# Designing a nanobody against a bacterial response regulator

The target was a bacterial response regulator: MIKRILVIDDDEAIRKVFLLALEGTSFQVDTVSSGEKGIEMVQEQSYDLIYIDLKMPGMNGVDTLKKIRKINPDIPVYIITAYYGEFADQLTKAQADGLNFELMMKPLTMDQIVCLTRGILEGSTLY

The starting nanobody, numbered sequentially like the target: EVKLVESGGGLVQPGGSLRLSCAASGSITNFIIMGWYRQTPGKQRDLVADILIGKRPDYGDSVKGRFTISRDNTKNTVYLQMNSLKPEDTAVYYCYGLDGYLEHYWGQGTQVTVSS

Structure prediction before any mutation:
């Protein structure tokens, strides 16, 4: 089956980079501009991987993930940030409260996006 | 240090044309996106047009058919041809770049004024 990826980032340029980076793969990539829209997408269809930007206006990446986990506790989620220090307390508390996710720190390249995504979605396949 | 340098702004009558250009100066940086945003006082910056390496241009809805963006990838230079200008096109226009490490670069801005 086709693997589906959701990218949640208010930055239009970053959403375009994810689409460009993953264009050569067999993955279907959806992008949305807000946490609220991301939650709607997860309610409407299944995803195999979610990327969430940490710093977004209104609902930030941690708050978005909390709501997504009420819908689906198991989808692999990567929170992407250059702003770990600014959100360090919130991230530490979220993990202590049992919220599961991985962090992906900037700087970040298109090759790293492809490599990580394939590792997550194809890493269970024996070759 | 990498710096984006805009040129070509100014005052023009409605229906007129302007051509903006923007080039990177200083250390050479390969941008995966280059483009233009604009801002009116009290509002957020809005996408006017951009080009990703190897892709067709993308345009804001309000400028489709009137503006044309082009890019010289070998020089990290982007151009904006603005035709059929309207008073609502009045704004500060910012050159924009996103590098291979997903870092944002902004120019200083150039004023475009469309007034009768």

Every structure and binding effect described here was computed, not measured.

## CDR1 and CDR3

The first trial made the change I32→L in the binder's CDR1, and it was predicted to strengthen binding. Isoleucine had rested against the target's V17 and M110, whereas leucine touched V17 and T109. The whole pose shifted. The binder's I33 and L52 reached V17, and its K55 hydrogen-bonded to the backbone of target L20, while CDR3 gave up some contacts. Leucine branches farther from the backbone, which may have let the nanobody settle differently. This design became the current lead.

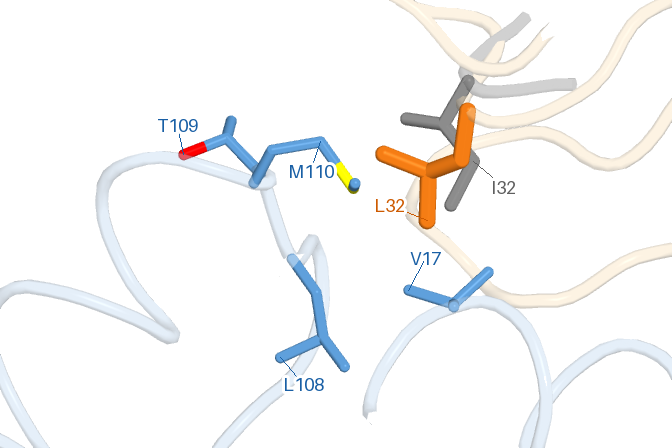
I32→L near target V17, T109 and M110, with the old binder laid onto the new pose, the old side chain gray, the new one orange and target residues blue. These views use one predicted model apiece and draw its polar contacts as dashes; the text goes by what most predictions agree on, which may be fewer bonds.

Next came Y101→E in CDR3, with a neutral predicted effect. Glutamate lay against the target's K106 and P107, just as tyrosine had. The aromatic ring seemed dispensable, and a negative charge beside that lysine brought no evident reward. The current lead kept its tyrosine.

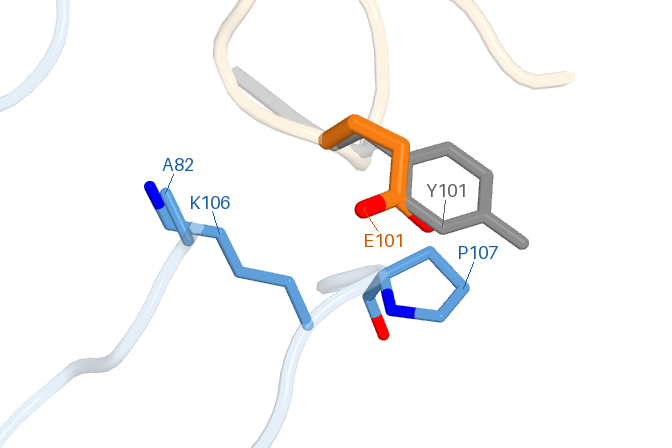
Y101→E beside target K106 and P107.

## Around the target's K16 and D11

In CDR2, L52→I was expected to hurt badly. Leucine had touched the target's K16, V17, L20 and M110, and isoleucine kept all but V17. The two residues are equal in size and differ in shape, but the contacts alone did not explain so large a drop. Leucine stayed.

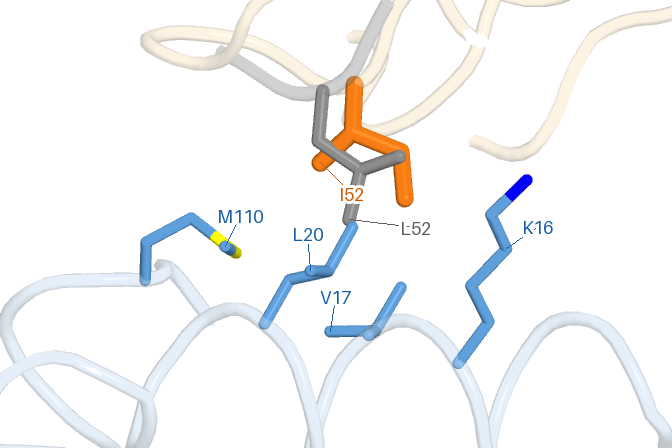
L52→I among target K16, V17, L20 and M110.

Farther along CDR2, D58→P ranked lower and was set aside. Aspartate had formed a salt bridge with the target's K16, while proline made no lasting contact. A few contacts appeared elsewhere, but the binder's L52 lost target V17 and its K55 lost the backbone hydrogen bond. Removing the charge was a likely cause, although proline's rigidity could also have contributed.

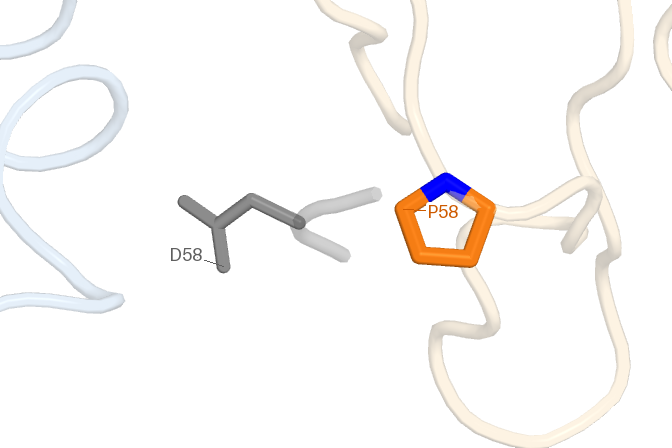
D58→P, with the old binder laid onto the new pose and no target residue close enough to be drawn.

For H104→Y in CDR3, the predicted effect was strongly negative. Tyrosine preserved histidine's hydrogen bond to the target's D11 and also leaned against that residue, but the pose moved. The binder's D58 came near the like-charged target E12, and its L52 and K55 lost contacts. The longer side chain may have held D11 at the expense of CDR2's fit, and it was not kept.

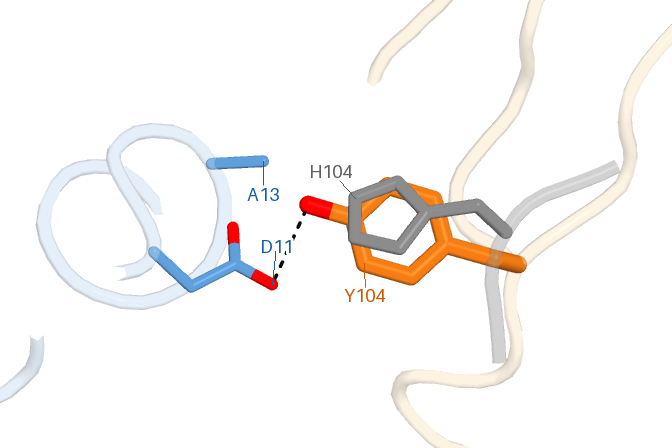
H104→Y near target D11 and A13.

Back in CDR2, D50→G was predicted to weaken binding sharply. Aspartate had supplied another salt bridge to the target's K16, which glycine cannot make. The variant could not be placed on the target with confidence, so its contacts were uncertain. The lost charge pairing was a plausible reason, and D50 remained.

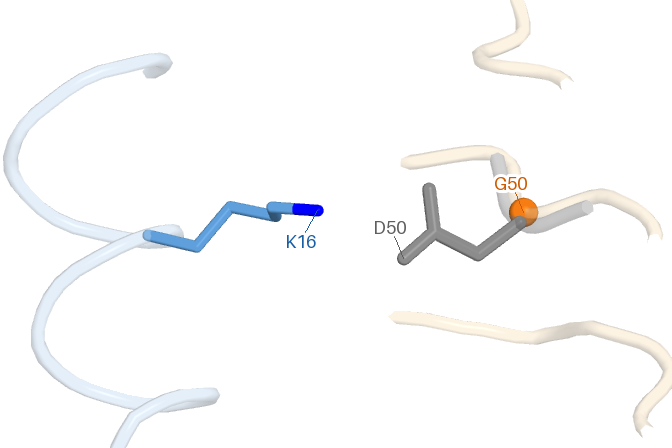
D50→G near target K16.

The change L52→V, also in CDR2, ranked higher and gave a new current lead. Valine touched the target's K16, L20 and M110 and let go of V17, exactly the pattern seen with isoleucine. The contacts therefore could not explain the opposite outcomes. Both residues branch close to the backbone, and perhaps that shape fitted here only without isoleucine's extra carbon.

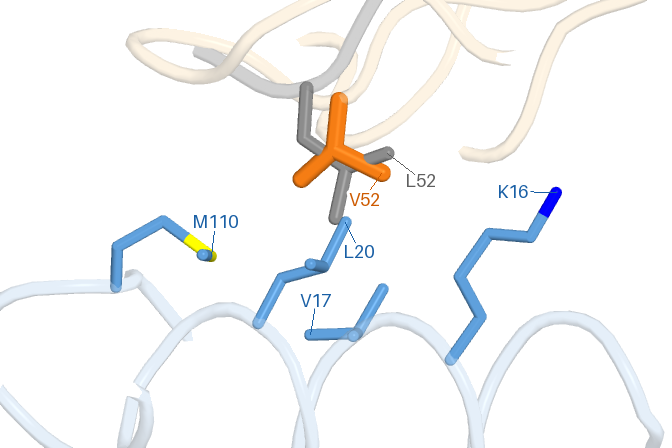
L52→V among target K16, V17, L20 and M110.

## The target's I14 and its K106–M110 stretch

In CDR3, L102→S was expected to help. Leucine had pressed against the target's I14, K106 and L108. Serine kept I14, left L108 and formed a hydrogen bond to K106. Other binder residues gained contacts too: L32 with target L108, L98 with I14, and H104 with D11. A smaller side chain may have made room for them to approach. Serine was carried into the current lead.

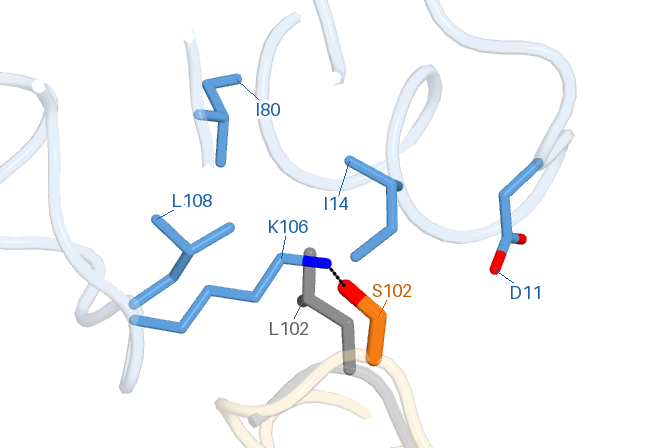
L102→S near target I14, K106 and L108.

At the same position, S102→I ranked far lower. Isoleucine restored leucine's contacts with the target's I14, K106 and L108, but lacked serine's hydrogen bond. The binder's L98 also lost target I14, and its H104 no longer leaned on D11. Even beside hydrophobic target residues, bulk here seemed to crowd out its neighbors, so serine stayed.

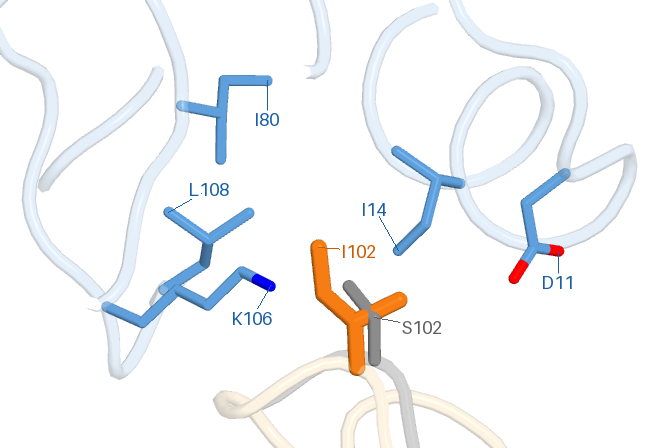
S102→I near target I14, K106 and L108.

The CDR2 change I53→V left predicted binding essentially unchanged. Both side chains touched the target's M110, suggesting that isoleucine's additional carbon contributed little to this hydrophobic contact. The current lead retained I53.

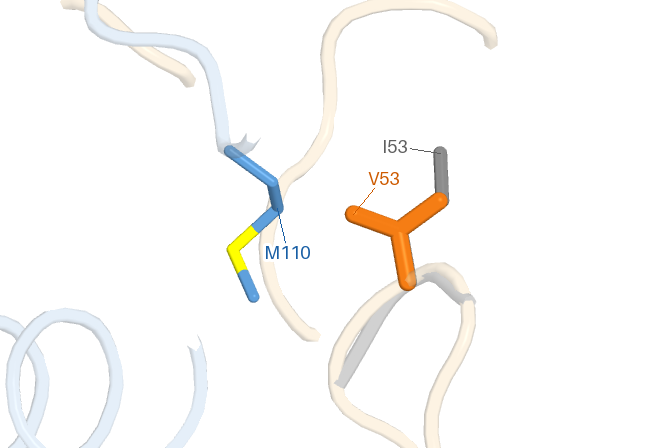
I53→V beside target M110.

With Y101→D in CDR3, the design ranked about level with the current lead, which stayed as it was. Tyrosine had touched the target's K106 and P107, while the shorter aspartate reached only P107. As with glutamate, no salt bridge formed, and the position appeared tolerant of quite different side chains.

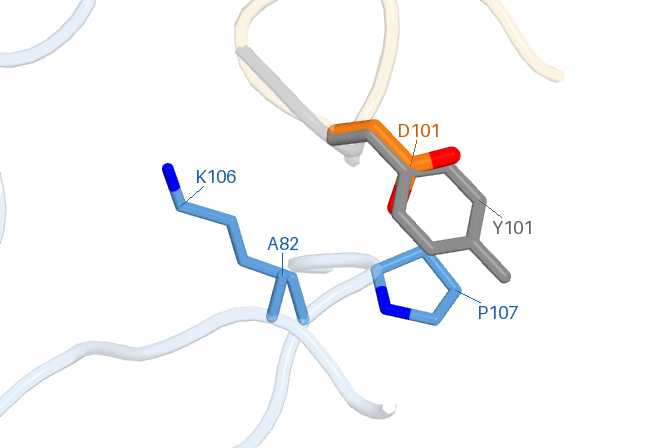
Y101→D beside target K106 and P107.

## Along the target's D11–V17 stretch

The trial of D50→Y in CDR2 had a large negative predicted effect and was discarded. Where aspartate had paired with the target's K16, tyrosine only grazed it, and the binder's V52 lost its K16 contact as well. A tiny replacement and a large one had now both fared poorly, which pointed to the negative charge as the important feature.

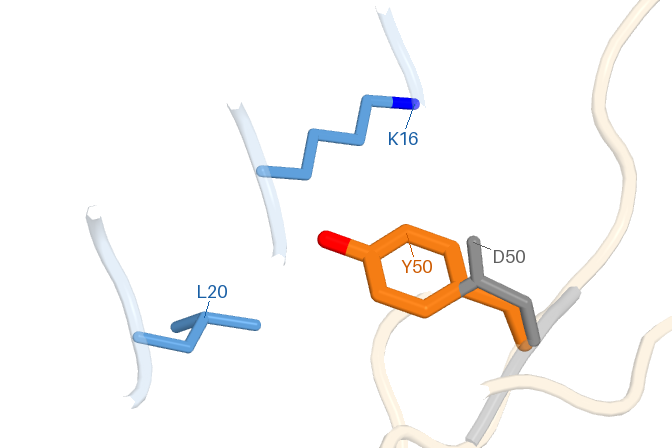
D50→Y near target K16 and L20.

In CDR3, S102→G was expected neither to help nor to hurt. Serine's contact with the target's I14 and its hydrogen bond to K106 gave way to faint contacts with D11 and I14. Meanwhile, the binder's Y101 gained a backbone hydrogen bond to K106, which may have compensated. Across the four residues seen at position 102, small size accounted for the results better than serine's hydroxyl did. The current lead kept serine.

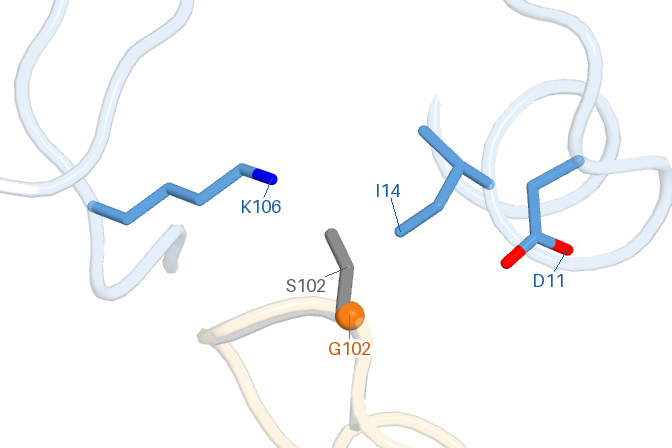
S102→G near target D11, I14 and K106.

Also in CDR3, L98→F was predicted to weaken binding greatly. Phenylalanine touched the target's A13 and I14, as leucine had, but the other loops suffered. The binder's L32 lost target L108, its I33 lost V17, and its V52 lost K16. The rigid ring may have propped the nanobody away from the helix, and leucine was retained.

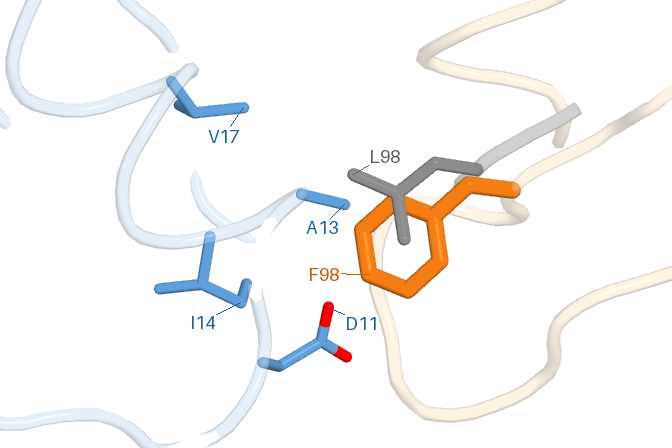
L98→F near target A13, I14 and V17.

The CDR3 change H104→Y was tried again, now with V52 and S102 present, and it ranked lower. This time both histidine and tyrosine hydrogen-bonded to the target's D11 and lay against it, so the larger ring added nothing new there. The binder's V52 gained target V17, while its S102 lost I14. The penalty was milder than before, but histidine again seemed the better fit and stayed.

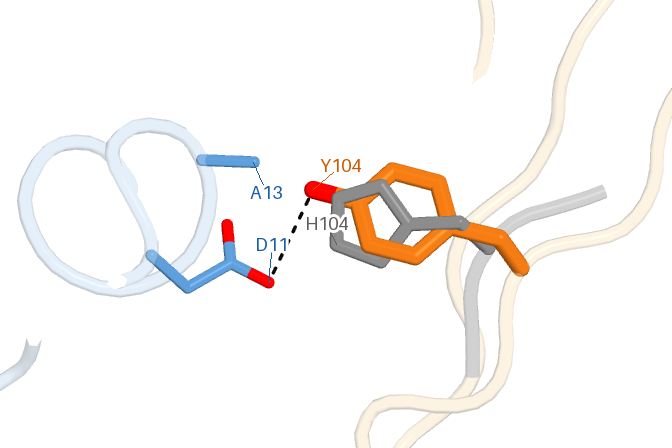
H104→Y near target D11 and A13.

In CDR1, L32→W was expected to hurt substantially. Tryptophan kept leucine's contacts with the target's V17 and L108, added I14 and M110, and hydrogen-bonded to the L108 backbone. Elsewhere, the binder's S102 came to rest against target K106, and its I33 lost A13. The richer contacts did not explain the drop, though the large ring may have strained the fit. The change was not adopted.

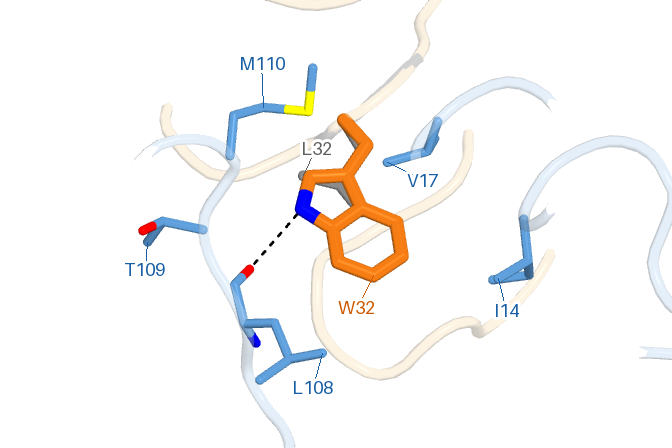
L32→W among target I14, V17, L108 and M110.

## The interface as a whole

The best design overall carried I32→L, L52→V and L102→S. It ranked far higher than the starting nanobody, and its interface was predicted with confidence.

Its sequence: EVKLVESGGGLVQPGGSLRLSCAASGSITNFLIMGWYRQTPGKQRDLVADIVIGKRPDYGDSVKGRFTISRDNTKNTVYLQMNSLKPEDTAVYYCYGLDGYSEHYWGQGTQVTVSS

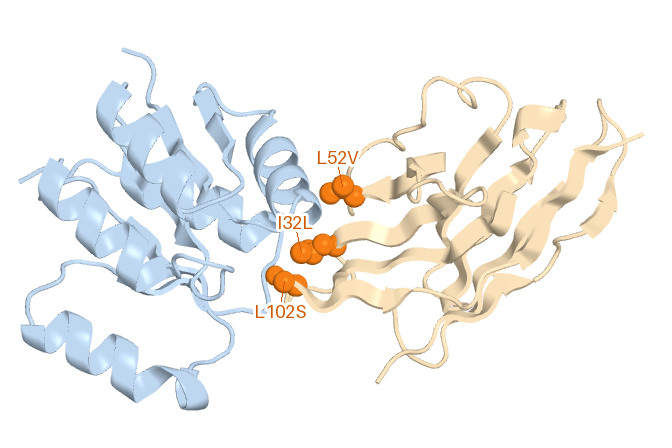
The final complex, with the target pale blue, the binder pale orange and the side chains that differ from the start as orange spheres.

The predictions favored moderately sized aliphatic side chains against the target's hydrophobic surface. On the binder, that meant L32 against target V17 and L108, V52 against K16, L20 and M110, and L98 against A13 and I14. They also favored aspartates at binder positions 50 and 58 to pair with target K16, histidine at 104 to meet D11, and a small residue, serine or glycine, at 102.

Other modelled contacts were never tested by a change. The binder's I33 lay against target A13 and V17, its K55 formed a salt bridge with E23 and a hydrogen bond to the L20 backbone, and its G100 paired backbone to backbone with L108. Binder positions 53 and 101 tolerated the replacements tried.

The predictions argued against removing either aspartate, against isoleucine at 52 or bulk at 102, and against larger aromatic residues at 32, 98 and 104. On this target, they favored side chains that left room for all three loops to settle, even when a bigger residue made more contacts of its own.